Side-chain swaps in an antibody Fv against ribosomal protein uL22

The target was large ribosomal subunit protein uL22 from unclassified Candidatus Sumerlaeota.

Target sequence: MVSRATARFQPVAPRKMRYVADLIRGMTVAEAQTALSLLHRPSAVPIIKRLLGSAAANSQRADSDDLVVGRIWVGGGPTLKRWRARALGRGVTIRKRSSHITIELTGPLGGSEEA

Starting Fv, numbered sequentially along each chain: VH: DVQLQESGPSLVKPSQTLSLTCSVTGDSIGFYWWSWIRKFPGNRLEYMGYVFDDIFKIYNPSLKSRISITRDTSKNQYYLDLNSVTTEDTATYYCANLQNGYWGQGTLVTVSA VL: DIVLTQSPATLSVTPGNSVSLSCRASQSVSYSLHWYQQKSHESPRLLIKAVSTLASGIPSRFSGSGSGTDFTLSINSVETEDFGMYFCQQHNNLIKTFGGGTKLEIK

Here is the predicted structure of the unmutated complex.
């Protein structure tokens, strides 16, 4: 493991996050950023794109674009409750599902596996 | 350890569909995305595309109307179909995982009457 | 598409001498440039990943340098097993492209 980044309490349902996580698992950072730019998942993509950039920056490596998304996983977070003011001076509680997501980057793999 | 093996016909007639299978051992194809690449007789390599699932696939624009890449996770295989082939499609076809540098051994497909 | 232009197309060298192979990209690919070797009747073999990182099992006589659009593969003291084709490959986006190759042959 070269670097890691975690985003907690993200206001996106875990299932939506997991689809995107599954897509980029095993890609290089460069490939993943491109795939994220092509994917139409407007709630999850910006979060994961930012998190991937944070994981790459945490490596402090010039070749961070060639690091691999070695592990990526999504945990269910708590339901977030928010109070919102409305007309007539009354408020309502708004409920939103949340997620925690972690990306671990690993080094580039060679063209052959060593025993 | 991951190994890739191409299989399919070595001779295909013009206008037919070229169909190849890549069998993967040592890892599940459901965790990664896998590519097809071909090498023409003049040593030029062309990236054909890859598949993630039924929805997210990336094809080289030069092949988009003719190419289909699919997968079967239960057999741990992925497939290339190239429609309406001509003699210009004669090449050695490789399946590969380029980010890890894993390549199959390649299969020569000749398109000839 | 990102076009990779390799030069020279053919390079003749006497074993023991050193050579450099060039790859130029039509736009920046940052550090997302691999080098492959392919000998007759074999699959491509990854030599160098991310411009300068030797792949596992590759002899130290191989080295790579560059960034952005201009890249070089160097072989110090060429050995007889090094003859064959060399390709650069970018992976800066999802549609990969390869250079036209440089054939390294015995002089």

All structures and binding effects described here were computed, not measured.

The first variant was light-chain S56P, which I'd call neutral for predicted binding. Neither serine nor proline at this CDR-L2 position kept steady contact with the target, so there was probably little to gain or lose, although the pose shifted. The starting Fv remained the best design so far.

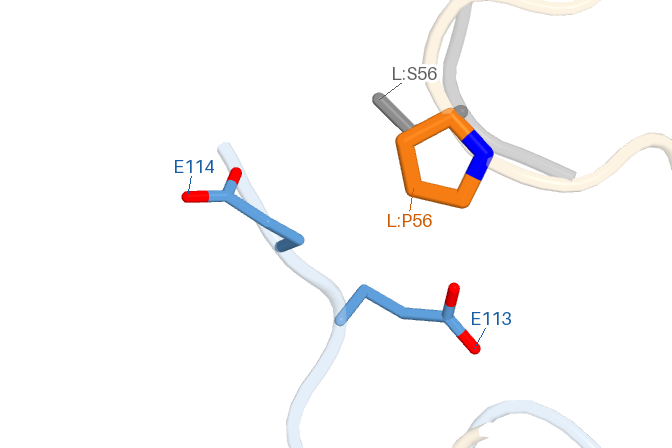
Light-chain S56P with target E113 and E114, the old binder overlaid on the new pose, shows the old side chain in gray, the new in orange and target residues in blue. The close-ups each come from a single predicted structure, whose polar contacts are dashed; the text follows the consensus of the predictions, so the two can differ.

Computationally, the binder carrying light-chain Y31K bound comparably to the best design so far. The CDR-L1 tyrosine had only grazed target D66, whereas lysine made a backbone hydrogen bond with it in a shifted pose. The new bond brought no clear advantage, and the swap was not kept.

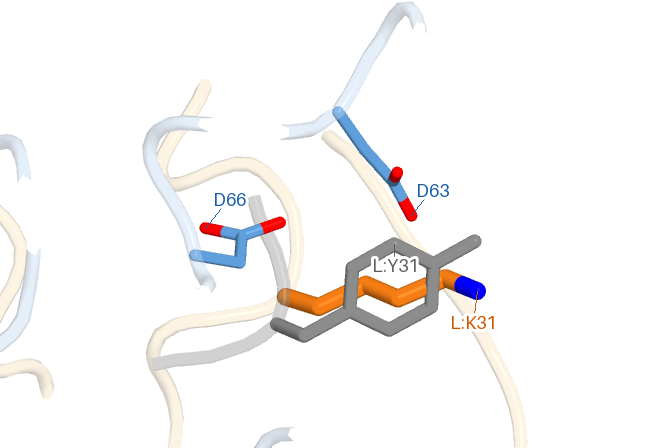
Light-chain Y31K is shown with target D63 and D66, the old binder overlaid on the new pose.

With heavy-chain N100L + light-chain S56F + light-chain L94R in place, the binder was predicted to underperform the best design so far. It could not be placed reliably on the target. Of the original residues, only light-chain L94 in CDR-L3 had made steady contact, against target T34 and A35. A long, charged arginine may suit that small patch poorly, but the swaps were not separated. All were dropped.

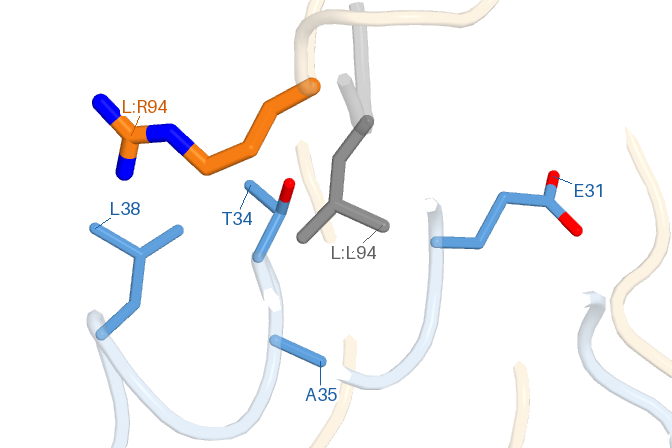
Light-chain L94R is shown with target E31, T34, A35 and L38, the variant overlaid on the earlier pose.

The heavy-chain W33H variant was expected to bind more tightly than the best design so far. In CDR-H1, tryptophan had rested against target M27. Histidine instead hydrogen-bonded to the backbone of target L23, and the pose shifted. A smaller ring that satisfied a backbone polar group plausibly fitted better than sheer bulk. This swap was carried forward.

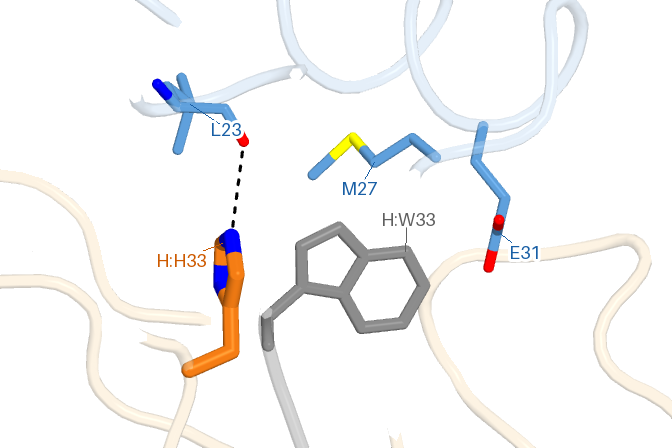
Heavy-chain W33H is shown with target L23, M27 and E31.

I'd call heavy-chain F56M a loser for predicted binding, by a wide margin. The CDR-H2 phenylalanine had covered a hydrophobic patch formed by target L23, A35, L38 and L39, and methionine left no dependable pose. Both residues are nonpolar, so the patch probably needed a broad, rigid ring as well as hydrophobicity. Phenylalanine stayed.

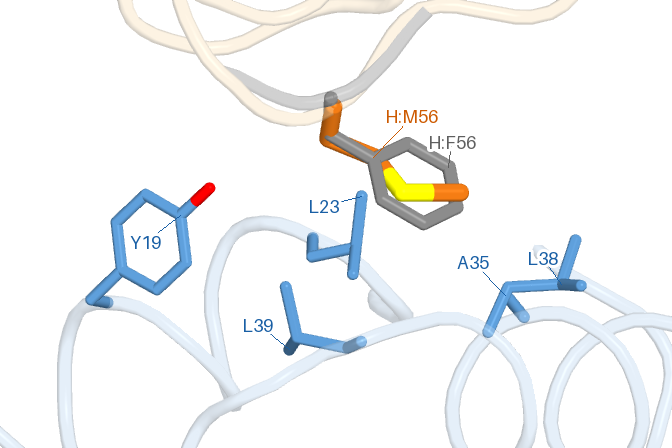
Heavy-chain F56M is shown with target Y19, L23, A35, L38 and L39.

Computationally, the binder carrying heavy-chain F56W + light-chain Y31R + light-chain H91Y bound more favorably than the best design so far. Tryptophan covered the same hydrophobic patch with a larger ring system. On the light chain, R31 settled against target D66 and Y91 against target T28, where their predecessors had made only glancing contact. Heavy-chain H33 gained packing against target M27, while light-chain S30 lost its hydrogen bond to target D66.

Fuller packing and a positive charge near an aspartate could both have helped, but no single swap could take the credit. All three were carried forward.

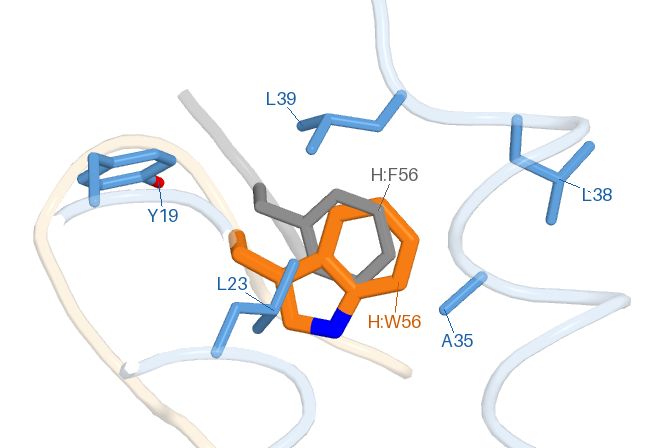
Heavy-chain F56W is shown with target Y19, L23, A35, L38 and L39.

With heavy-chain W56S + light-chain R31P + light-chain N93S in place, the modelled binder fell far short of the best design so far. It adopted a different pose, in which heavy-chain S56 left the hydrophobic patch and hydrogen-bonded to target R25 and the backbone of D22. The light-chain positions lost their contacts with target D66 and E31. The new polar bonds apparently could not repay the lost packing, and the variant was discarded.

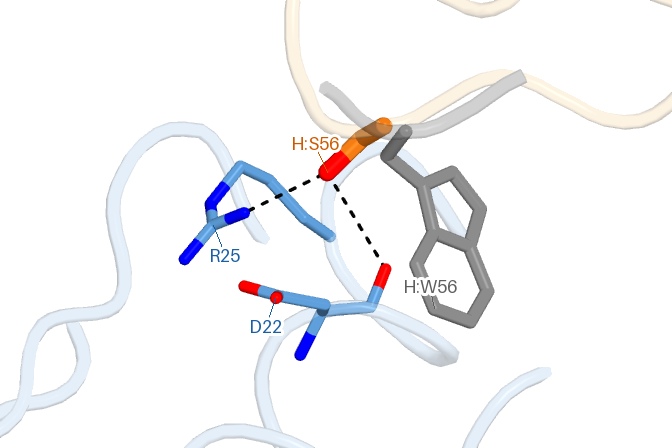
Heavy-chain W56S is shown with target D22 and R25, the old binder overlaid on the new pose.

The heavy-chain H33V + heavy-chain Q99H + light-chain S56Q variant was expected to bind far less tightly than the best design so far. No reliable pose emerged. Heavy-chain H33 had engaged target L23 and M27, and Q99 in CDR-H3 had lain against target G26. Valine's side chain cannot reproduce histidine's hydrogen bond, which offered one explanation, though losing the glutamine may also have mattered. None of the swaps was kept.

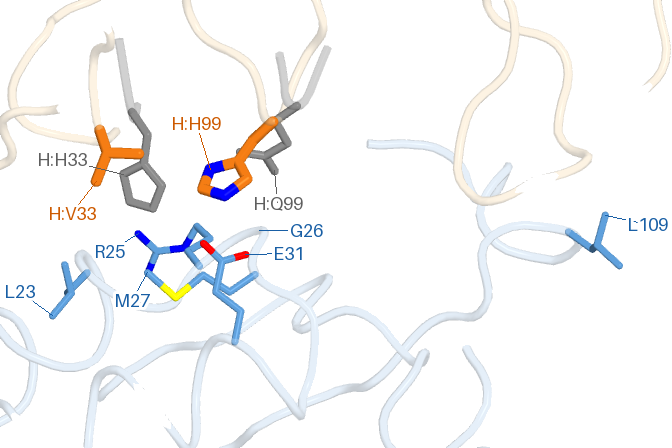
Heavy-chain H33V and Q99H are shown with target residues including L23, R25, G26 and M27.

I'd call heavy-chain D53I + light-chain S56Q a loser by a large margin in predicted binding. Heavy-chain D53 in CDR-H2 had both packed against and hydrogen-bonded to target Y19, and the variant had no trustworthy pose. Because light-chain S56 had made no steady contact, the likelier cause was replacing a hydrogen-bond acceptor with a hydrocarbon, although that swap was not tested alone. Both were dropped.

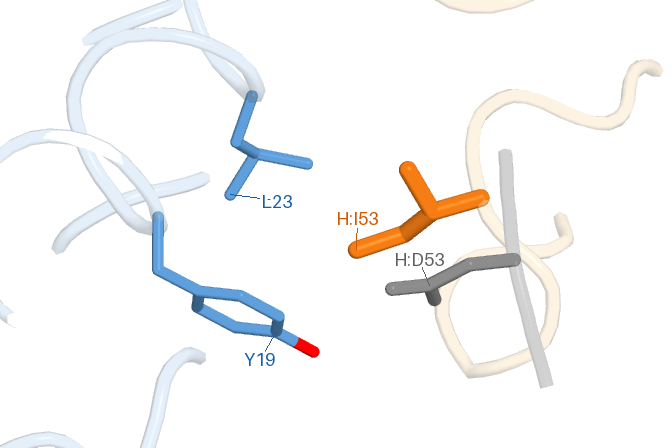
Heavy-chain D53I is shown with target Y19 and L23.

Computationally, the binder carrying heavy-chain H33Y + heavy-chain N100Q bound much less favorably than the best design so far. Yet tyrosine kept the hydrogen bond to the target L23 backbone and packed against L23 and M27, while glutamine lost only faint contacts with target G110 and G111. These contacts did not explain so large a drop. The pair was set aside.

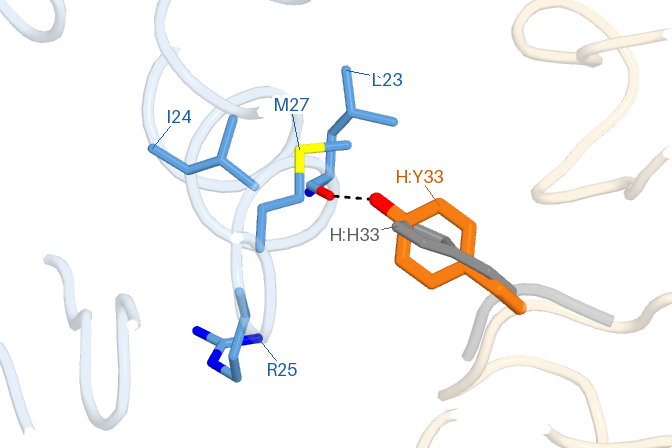
Heavy-chain H33Y is shown with target L23, I24, R25 and M27.

With light-chain S32Y in place, the binder was predicted to underperform the best design so far severely. The CDR-L1 serine had merely brushed target T28 and D66. Tyrosine packed against target A30, D65 and D66 and hydrogen-bonded to D65, and light-chain K49 gained contact with target P108. However, light-chain S30 lost its hydrogen bond to target D63, and light-chain R31 lost its packing against target D66. The ring may have disrupted neighbors worth more than its own contacts. Serine stayed.

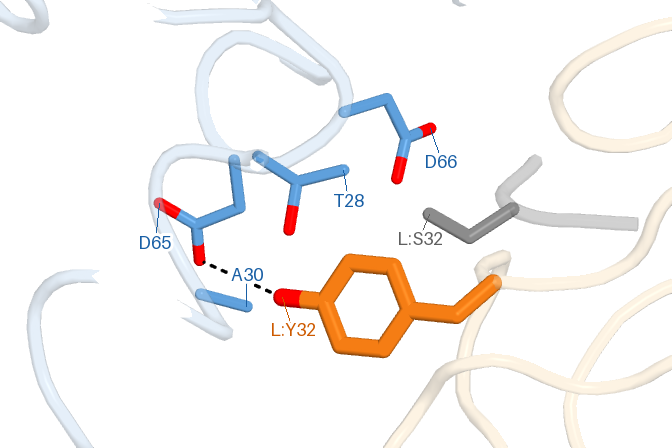
Light-chain S32Y is shown with target T28, A30, D65 and D66.

The heavy-chain N100R + light-chain N93T variant was expected to bind more tightly than the best design so far. Both positions stayed peripheral: the CDR-H3 residue traded light contact with target G110 and G111 for light contact with L109, and the CDR-L3 residue still grazed target E31. The gains lay elsewhere, with heavy-chain Y32 meeting target R25 and G26, and light-chain K49 meeting target P108. The benefit may therefore have been indirect, and it could not be assigned to either swap. Both were carried forward.

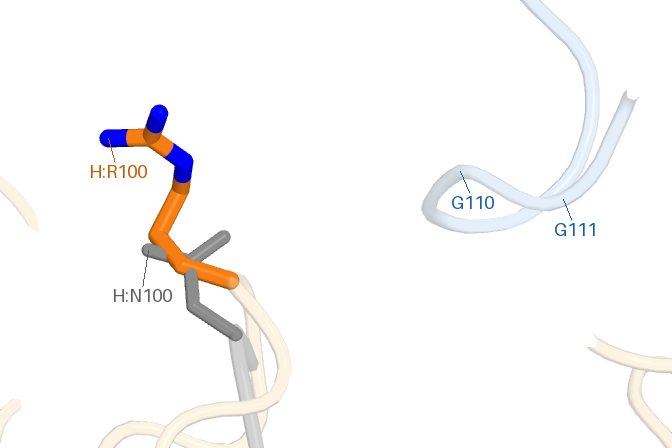
Heavy-chain N100R is shown with target G110 and G111.

I'd call heavy-chain I55W + light-chain A50R + light-chain L94R a big loser for predicted binding. In a different pose, light-chain R94 formed a salt bridge with target E31 but gave up leucine's packing against T34 and A35. Light-chain R50 met target D63 where alanine had met P108, and heavy-chain W55 lost isoleucine's slight contacts with target Y19 and R41. The larger side chains may not have fitted the earlier arrangement, and none was kept.

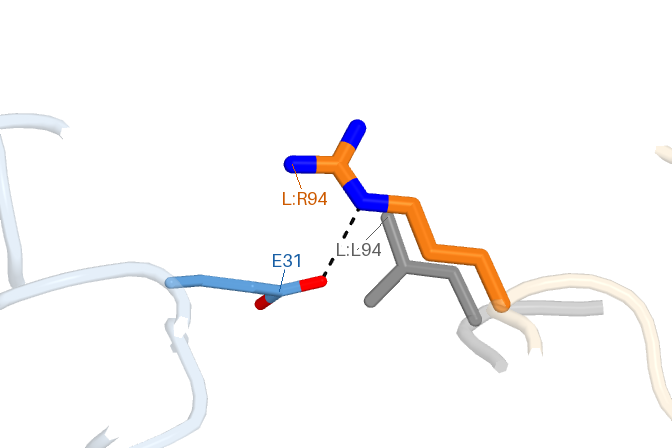
Light-chain L94R is shown with target E31, the old binder overlaid on the new pose.

Computationally, the binder carrying heavy-chain G101P + light-chain N92G bound comparably to the best design so far. Proline in CDR-H3 lost a faint contact with target L109, and glycine in CDR-L3 still skimmed target T28, A30 and E31 but no longer D65. Heavy-chain Y32 also lost its packing against target R25 and G26, and heavy-chain Q99 its bond to the G26 backbone, suggesting that these contacts were not essential. The pair was not adopted.

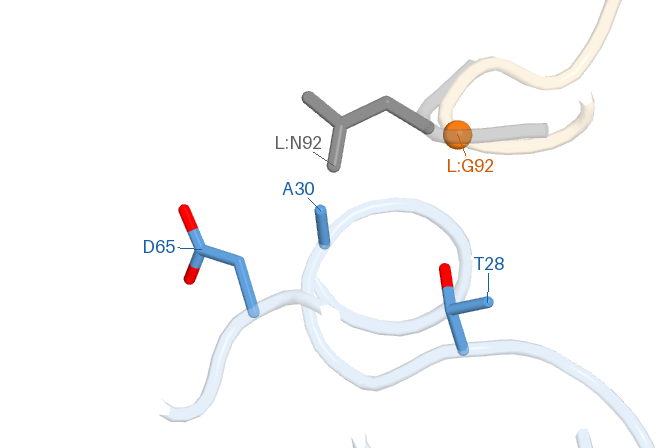
Light-chain N92G is shown with target T28, A30 and D65.

With heavy-chain D54S in place, the binder was predicted to match the best design so far. Neither residue at this CDR-H2 position held steady contact with the target, and the loss of light-chain K49 packing against target L109 carried no evident cost. Aspartate stayed.

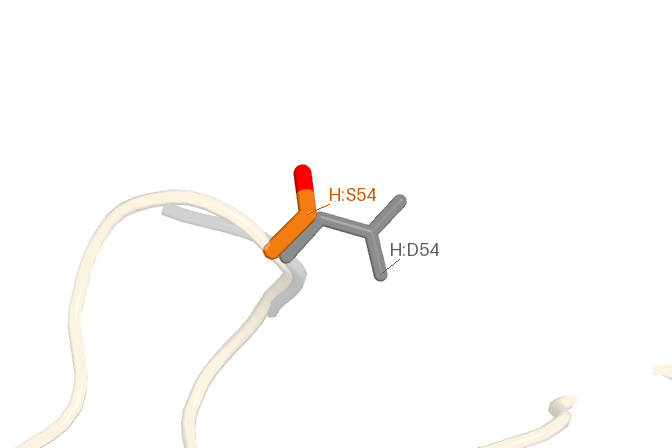
Heavy-chain D54S is shown with no target residue near enough to draw.

The best design overall carried heavy-chain W33H + F56W + N100R and light-chain Y31R + H91Y + N93T. It was predicted to bind far better than the starting Fv, with a confidently modelled interface.

Final sequence: VH: DVQLQESGPSLVKPSQTLSLTCSVTGDSIGFYHWSWIRKFPGNRLEYMGYVFDDIWKIYNPSLKSRISITRDTSKNQYYLDLNSVTTEDTATYYCANLQRGYWGQGTLVTVSA VL: DIVLTQSPATLSVTPGNSVSLSCRASQSVSRSLHWYQQKSHESPRLLIKAVSTLASGIPSRFSGSGSGTDFTLSINSVETEDFGMYFCQQYNTLIKTFGGGTKLEIK

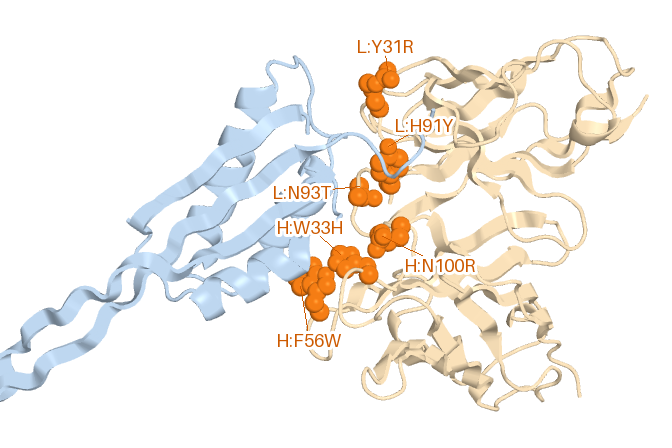
The final complex is shown with the target in pale blue, the binder in pale orange and side chains that differ from the start as orange spheres.

Taken together, the predictions favored a large aromatic at heavy-chain position 56 over target L23, A35, L38 and L39, and a compact, hydrogen-bonding histidine at heavy-chain position 33 beside target L23 and M27. The favored design also kept heavy-chain F52 and the acceptor D53 against target Y19, and polar heavy-chain Q99 along the target R25 and G26 backbone. On the light chain, it paired nonpolar L94 with target T34 and A35, positive K96 with target E31, Y91 with target T28, S30 and R31 with target D63 and D66, and K49 and small A50 with the target loop around P108. Most of these pairings were not tested singly.

The predictions argued against methionine at heavy-chain position 56 and a bulky ring at light-chain position 32. Less directly, combined swaps warned against serine at heavy-chain 56, valine or tyrosine at heavy-chain 33, isoleucine at heavy-chain 53 and arginine at light-chain 94. A new hydrogen bond or salt bridge was not enough by itself to improve predicted binding, and had to be weighed against the contacts lost around it.